The starting design was an antibody Fv modelled against a helix-turn-helix domain-containing protein from Acinetobacter.

Target sequence: MKKQLSMMSDFEKQKLLNQFLHAPTEQLFPQESVAVYLQCSTNTLQRLRCVGGGMPYTKIGRTVAYKKQDVLEYQESRTVMNTAQLAS

Starting design: VH: QVQLQQSGPRLVRPSQTLSLTCAISGDSVNNGNSAWSWIRQSPSRGLEWLGRTVFLGSWQNYYAVSVKSRITVNPDTSRNQFTLQLNSVTPEDTALYYCARISAEDGDGGGFKYWGQGTLVTVSS VL: QSALTQPASVSGSPGQSITISCTGTSSNIGLYGDVSWYQQHPDKAPKVLLYDDDERASGVSSRFSGSKSGNTASLTISGLQAEDQADYHCSSKASGNLWVFGGGTKLTVL

The two are predicted to dock like this:
Amino acid sequence: MKKQLSMMSDFEKQKLLNQFLHAPTEQLFPQESVAVYLQCSTNTLQRLRCVGGGMPYTKIGRTVAYKKQDVLEYQESRTVMNTAQLAS
Amino acid sequence: QVQLQQSGPRLVRPSQTLSLTCAISGDSVNNGNSAWSWIRQSPSRGLEWLGRTVFLGSWQNYYAVSVKSRITVNPDTSRNQFTLQLNSVTPEDTALYYCARISAEDGDGGGFKYWGQGTLVTVSS
Amino acid sequence: QSALTQPASVSGSPGQSITISCTGTSSNIGLYGDVSWYQQHPDKAPKVLLYDDDERASGVSSRFSGSKSGNTASLTISGLQAEDQADYHCSSKASGNLWVFGGGTKLTVL
């Protein structure tokens, strides 16, 4: 049973963030944890899954999972790309 | 009322580059909620997704493994269109080519809801 | 060779139900899902019927339904009608931000 991110308190979001930050890089996370970490909405993650170009994920039934390492690599690649785009 | 209008030559000689254009109305090619694809169809292979472009702060291109070394999909925001370039064609590239759109904004999201009219391209000497 | 396997043909009589299968692998249907189904009449572009495994597109009859189990997705058409005679295609997302299609199924309504 999943609780939507928009219904979570700041305490609940901080708990998700702490769980993500302290997990091994191979651990799988639901979109709510990833959205808290990346400071975006779950709708943004769904849009990226729909159109492509986001971080890798798997979907078993209706459950979406992201590997922490892939989330971290996605964040790093966007940071480097944005720096290069500012230089242009 | 998104509409996709295709144009381009219908006969291409072997070893040349196949080039097709898909003009968009009712949406913008750089709309980050939309992805723009080329798909082809032949009697022997059915539908075959070739590749797509999408704007997510920068242009992101993804290509099917089978054509990855020969394909380019180019967006053009000034003309609100996107093109297919397929290099070094052979008769095996003879097919009906479609452009198509997926949108995260539609209630039908995730499916190819909008298709161009199709362009039959023959690769022959 | 198509990435997803569909039967080449299926037939049924008006009023019956039929099911078209679409089988892939863990690299597509099994782990990435988002199976879509398309109806294509002669000389027309495909029309989306279902997306995200079982969601009907706007304006599509409830006679069309979808399901997925493991690496296999199914399209079921109930209450067959003459206008259902068409080609049916499945597609799935695949690893690497790719899409793949099945080989297509010709449905004949007898």

All structures and outcomes here came from computed models of the interface, and none was tested experimentally. Residues are numbered sequentially along each chain, without an antibody numbering scheme.

The heavy chain covered a target helix and the glycine-rich loop after it, from R47 to G53, with heavy-chain A35, V54 and L56 gathered around the target's V51. Heavy-chain R52 and light-chain K93 hydrogen-bonded to that helix's backbone. Further along, light-chain L31 paired backbone to backbone with the target's strand residue K59, while light-chain aspartates formed salt bridges with the target's K59 and R62. This design was the first reference, the running best on which each mutant was built.

## Mutant 1

Heavy-chain R52M and L56D were combined with light-chain Y32I and W99V. R52 had bonded to the target's V51 backbone, L56 had rested on its L48, V51 and G53, and both aromatics had made only marginal contact. Predicted affinity fell.

D56 formed a salt bridge with the target's R78, while M52 lay against its G52 without the hydrogen bond. The new charge pair may not have repaid the lost bond and nonpolar packing.

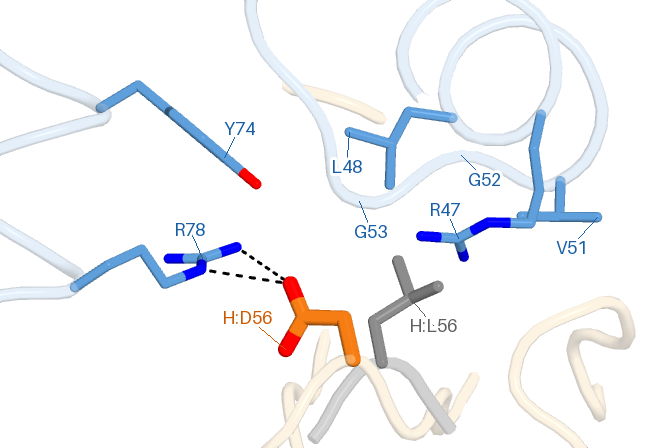
Heavy-chain L56D near target L48, V51 and R78, with the old side chain gray, the new one orange and target residues blue. These views use one predicted model apiece and draw its polar contacts as dashes; the text follows the consensus of the predictions, so the two can differ.

## Mutant 2

The heavy chain received G32V and A104P. The G32 backbone had bonded to the target's R47, and A104 had sat against its R47 and C50. The pair was predicted to impair binding.

P104 kept those neighbours, but V32 traded the hydrogen bond for packing, and light-chain D52 lost its salt bridge. Both new residues restrict the backbone, which may have suited these loops poorly.

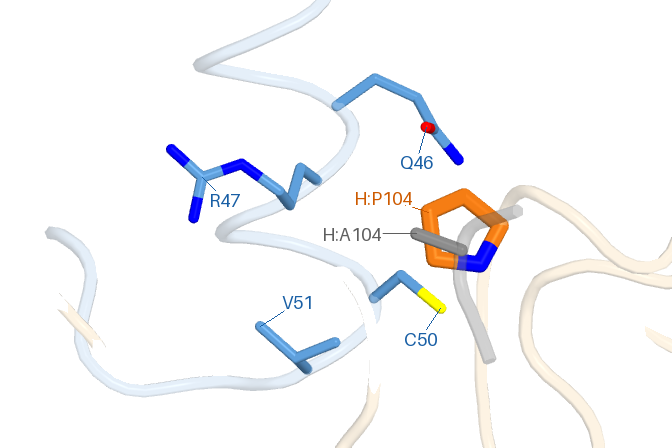
Heavy-chain A104P beside target R47 and C50.

## Mutant 3

Heavy-chain N33D and Q60S accompanied light-chain L31D and K93Q. N33 had touched the target's R47, Q60 was peripheral, and L31 and K93 had bonded to the target backbone at K59 and R49. Predicted affinity was far lower.

The complex could not be modelled reliably, so the new contacts were unknown. Losing the lysine's bond was one possible cause.

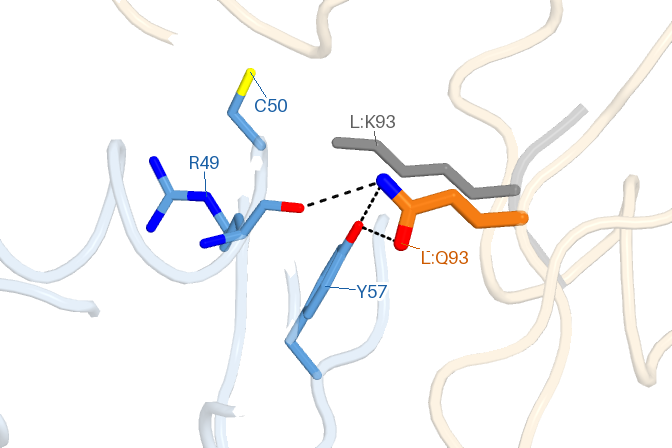
Light-chain K93Q with target R49, C50 and Y57.

## Mutant 4

The edits were heavy-chain N33G and G57Q and light-chain D53N and N97D. Of the old residues, only N33 had made a firm contact, with the target's R47. Together they were predicted to be harmless, and the reference stayed.

Q57 bonded to the target's R78 and D97 to its G53 backbone, but contacts with its R47 faded. Gains and losses probably cancelled.

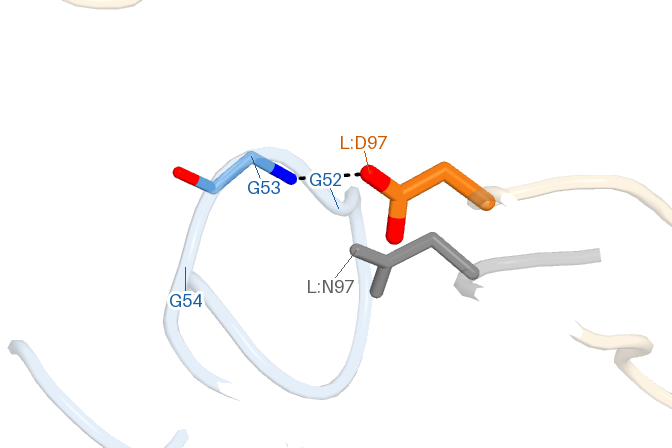
Light-chain N97D beside target G52, G53 and G54.

## Mutant 5

This mutant carried heavy-chain L56H, Q60G, A104E and G109L. L56 and A104 had lain against the target helix, while Q60 had skimmed the target's G53 and R78, and G109 its C50. Predicted affinity fell steeply.

No dependable binding geometry emerged. Larger side chains at heavy-chain 104 and 109 may have crowded the helix, though neither edit was isolated.

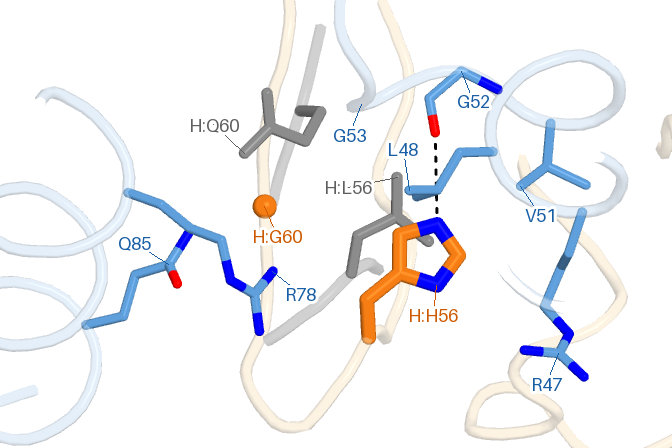
Heavy-chain L56H and Q60G near target L48, V51, G53 and R78.

## Mutant 6

Light-chain D54A and E55D altered two neighbours of the target's R62, which D54 had held in a salt bridge and E55 had only grazed. Predicted affinity was about the same, and the edits were not kept.

Neither new residue held a contact, suggesting that this outlying salt bridge contributed little.

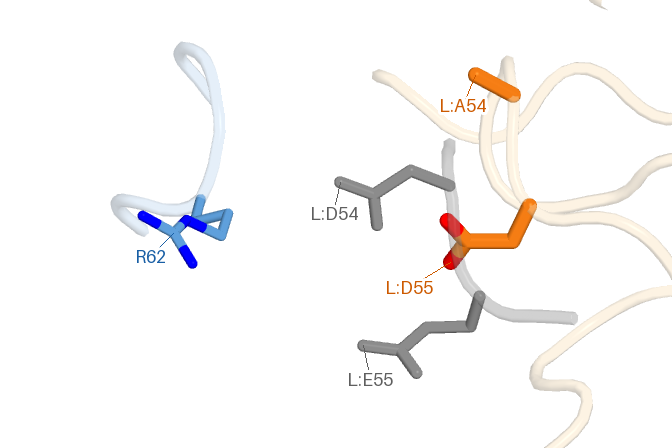
Light-chain D54A and E55D with target R62.

## Mutant 7

A single edit, light-chain D52Q, replaced an aspartate that had formed a salt bridge with the target's K59. It was predicted to be harmless and was not carried forward.

Q52 made no lasting contact. Light-chain D34 still paired with the target's K59 and gained a bond to its Y57, so the second acid was probably redundant.

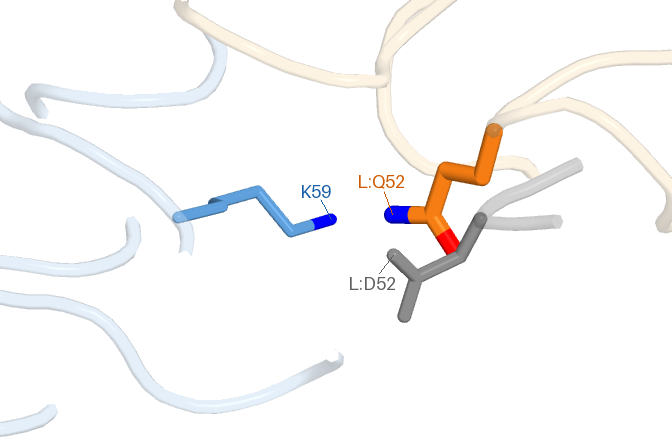
Light-chain D52Q with target K59.

## Mutant 8

Heavy-chain R52Q joined light-chain D52G, D53E and N97S. The arginine had bonded to the target's V51 backbone and D52 had paired with its K59, while the others were marginal. Predicted affinity held level, leaving the reference in place.

Heavy-chain Q52 preserved the backbone bond, and heavy-chain D108 picked up a salt bridge with the target's K59. Hydrogen-bond donation thus seemed more important than charge at heavy-chain 52.

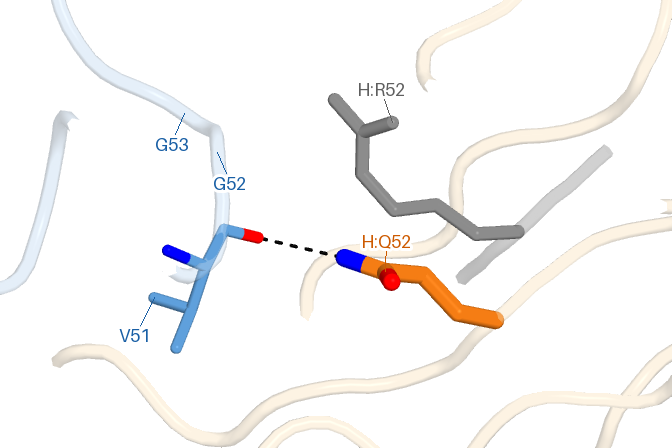
Heavy-chain R52Q beside target V51, G52 and G53.

## Mutant 9

Heavy-chain L56V was paired with light-chain L31Y. L56 had spanned the target's L48, V51 and G53, whereas L31 had offered only its backbone bond to the target's K59. Predicted affinity rose, and this became the reference.

Y31 kept that bond and also lay against the target's T58 and I60, while V56 retained only the L48 contact. Fuller coverage of the strand was a plausible reason, although contacts also shifted elsewhere.

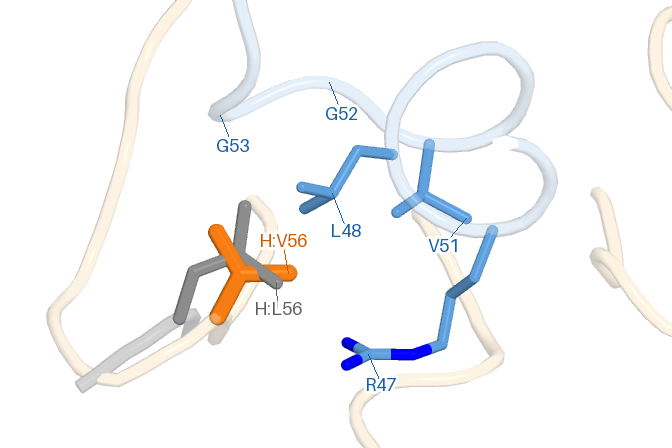
Heavy-chain L56V near target L48, V51 and G53.

## Mutant 10

Heavy-chain N33Y, V56L and D108E came with light-chain Y31Q. In the reference, N33 had brushed the target's R47, V56 had touched its L48, D108 had formed salt bridges with its R49 and K59, and Y31 had covered its T58 and I60. The set was predicted to improve binding and became the reference.

Y33 packed against the target's R47, and Q31 added a bond to its Y57 backbone while still contacting T58 and K59. L56 stayed on the target's L48, and E108 lost the salt bridges. The new contacts apparently outweighed that loss, but no single edit could be credited.

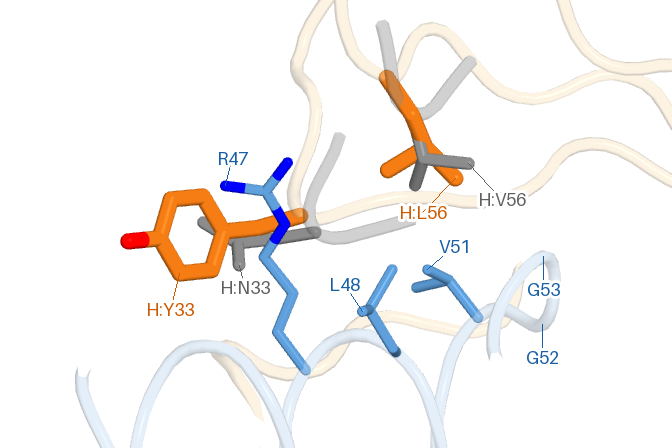
Heavy-chain V56L and N33Y with target R47, L48 and V51.

## Mutant 11

Heavy-chain Y33N and E108D and light-chain Q31L restored starting residues, alongside light-chain N28D. Y33 had leaned on the target's R47 and Q31 had engaged its Y57 to K59, while E108 and N28 had little or no contact. Predicted affinity was much lower.

L31 kept only the backbone pairing, N33 scarcely reached the target, and neither aspartate engaged it. Light-chain K93 also lost a bond to the target's Y57. A thinner hydrogen-bond network there may have contributed.

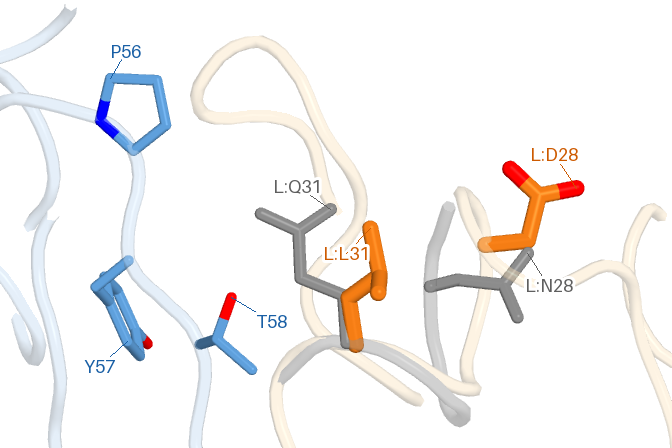
Light-chain Q31L and N28D with target P56, Y57 and T58.

## Mutant 12

Light-chain Y32M and K93V changed two partners of the target's Y57. Y32 had packed against it, and K93 had bonded both to it and to the target's R49 backbone. The pair was predicted to be very harmful.

M32 still met the target's Y57 and added P56, but V93 made neither bond. Valine's short, nonpolar side chain was therefore the likelier cause.

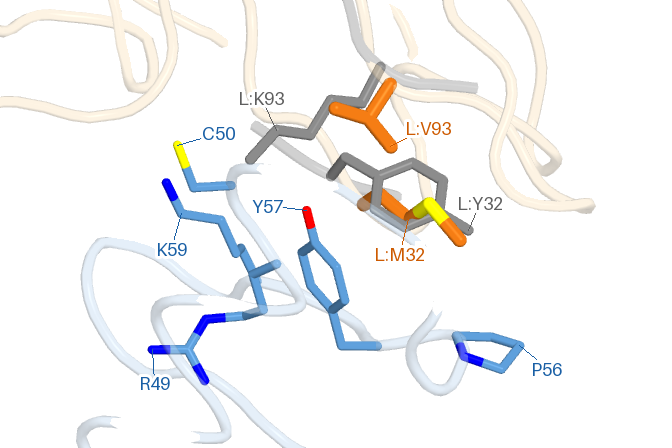
Light-chain Y32M and K93V near target R49, P56 and Y57.

## Mutant 13

Light-chain W99R replaced a tryptophan that had no persistent contact with the target. Predicted affinity was higher, and the mutant became the reference.

R99 hydrogen-bonded to the target's C50 backbone, although light-chain Q31 slipped off the target's T58. Carbonyls near the end of a helix often lack partners within it, so a long, positively charged donor probably suited this spot.

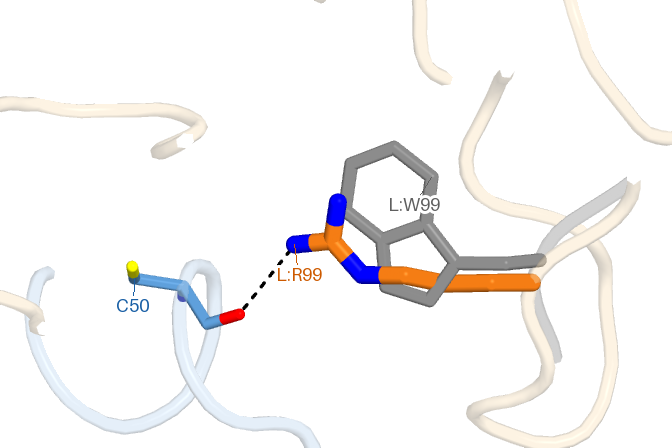
Light-chain W99R with target C50.

## Mutant 14

Heavy-chain R52L, F55D and G109L were combined with light-chain Y32I. R52 had bonded to the target's V51 backbone, G109 had grazed its C50, Y32 had rested on its Y57, and F55 had held no contact. Predicted affinity fell sharply.

The Fv could not be placed with confidence. The lost donor, crowding by L109 or the missing aromatic ring could each have contributed.

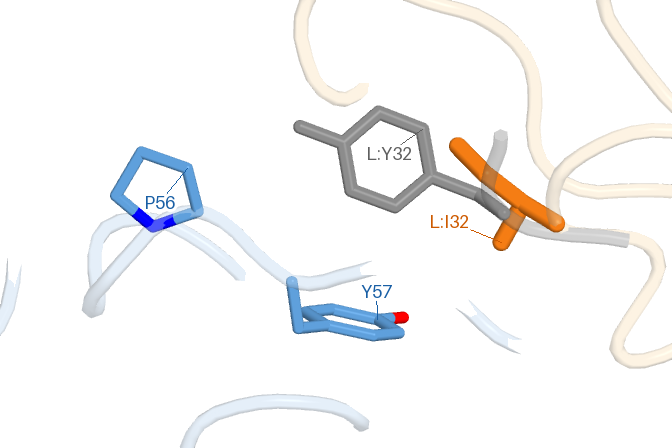
Light-chain Y32I beside target P56 and Y57.

## Mutant 15

Heavy-chain Y33N was tried with light-chain S95P. Y33 had packed against the target's R47, while S95 had no stable contact. Predicted affinity was essentially unchanged, and the reference stood.

N33 only skimmed the target's R47 and V51, and P95 remained uninvolved. The tyrosine's packing appeared dispensable in this background.

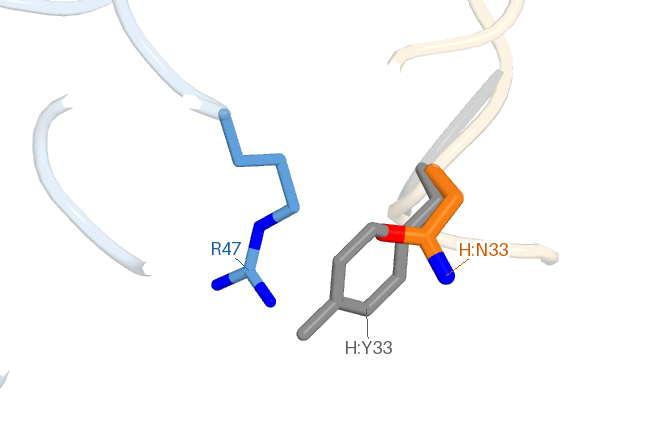
Heavy-chain Y33N with target R47.

## The final design and what the target wanted

Mutant 13 was the best design overall, with a confidently modelled interface and far higher predicted affinity than the start. It carried heavy-chain N33Y and D108E and light-chain L31Q and W99R.

Final design: VH: QVQLQQSGPRLVRPSQTLSLTCAISGDSVNNGYSAWSWIRQSPSRGLEWLGRTVFLGSWQNYYAVSVKSRITVNPDTSRNQFTLQLNSVTPEDTALYYCARISAEDGEGGGFKYWGQGTLVTVSS VL: QSALTQPASVSGSPGQSITISCTGTSSNIGQYGDVSWYQQHPDKAPKVLLYDDDERASGVSSRFSGSKSGNTASLTISGLQAEDQADYHCSSKASGNLRVFGGGTKLTVL

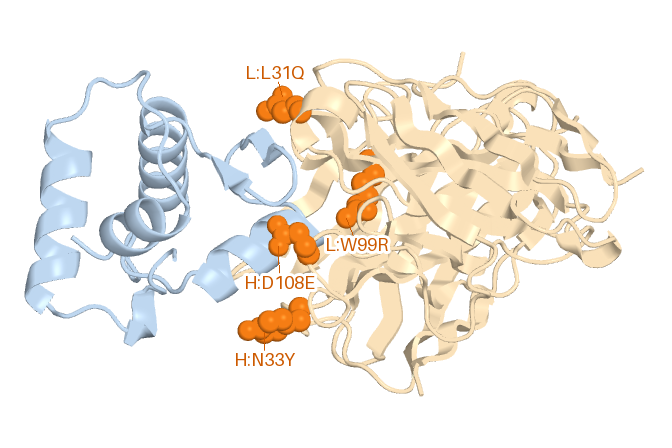
The final complex, with the target pale blue, the binder pale orange and side chains that differ from the start as orange spheres.

The predictions chiefly favored hydrogen bonds to the target's exposed backbone. Light-chain K93, light-chain R99 and heavy-chain R52 supplied long donors to the helix end at the target's R49, C50 and V51, respectively, though only R99 was supported by a single edit. Glutamine appeared an adequate substitute at heavy-chain 52. Along the strand, the favored designs had glutamine or tyrosine at light-chain 31, adding side-chain contact to the backbone pairing. They also kept light-chain Y32 against the target's Y57 and light-chain D34 opposite its K59.

On the helix face, the models favored small to medium nonpolar side chains at heavy-chain 35, 54, 56 and 104, whereas salt bridges from light-chain 52 and 54 looked optional. Judging from combined edits, they disfavored nonpolar residues at heavy-chain 52, replacement of light-chain K93 or Y32, aspartate or histidine at heavy-chain 56, proline or glutamate at heavy-chain 104, and leucine at heavy-chain 109.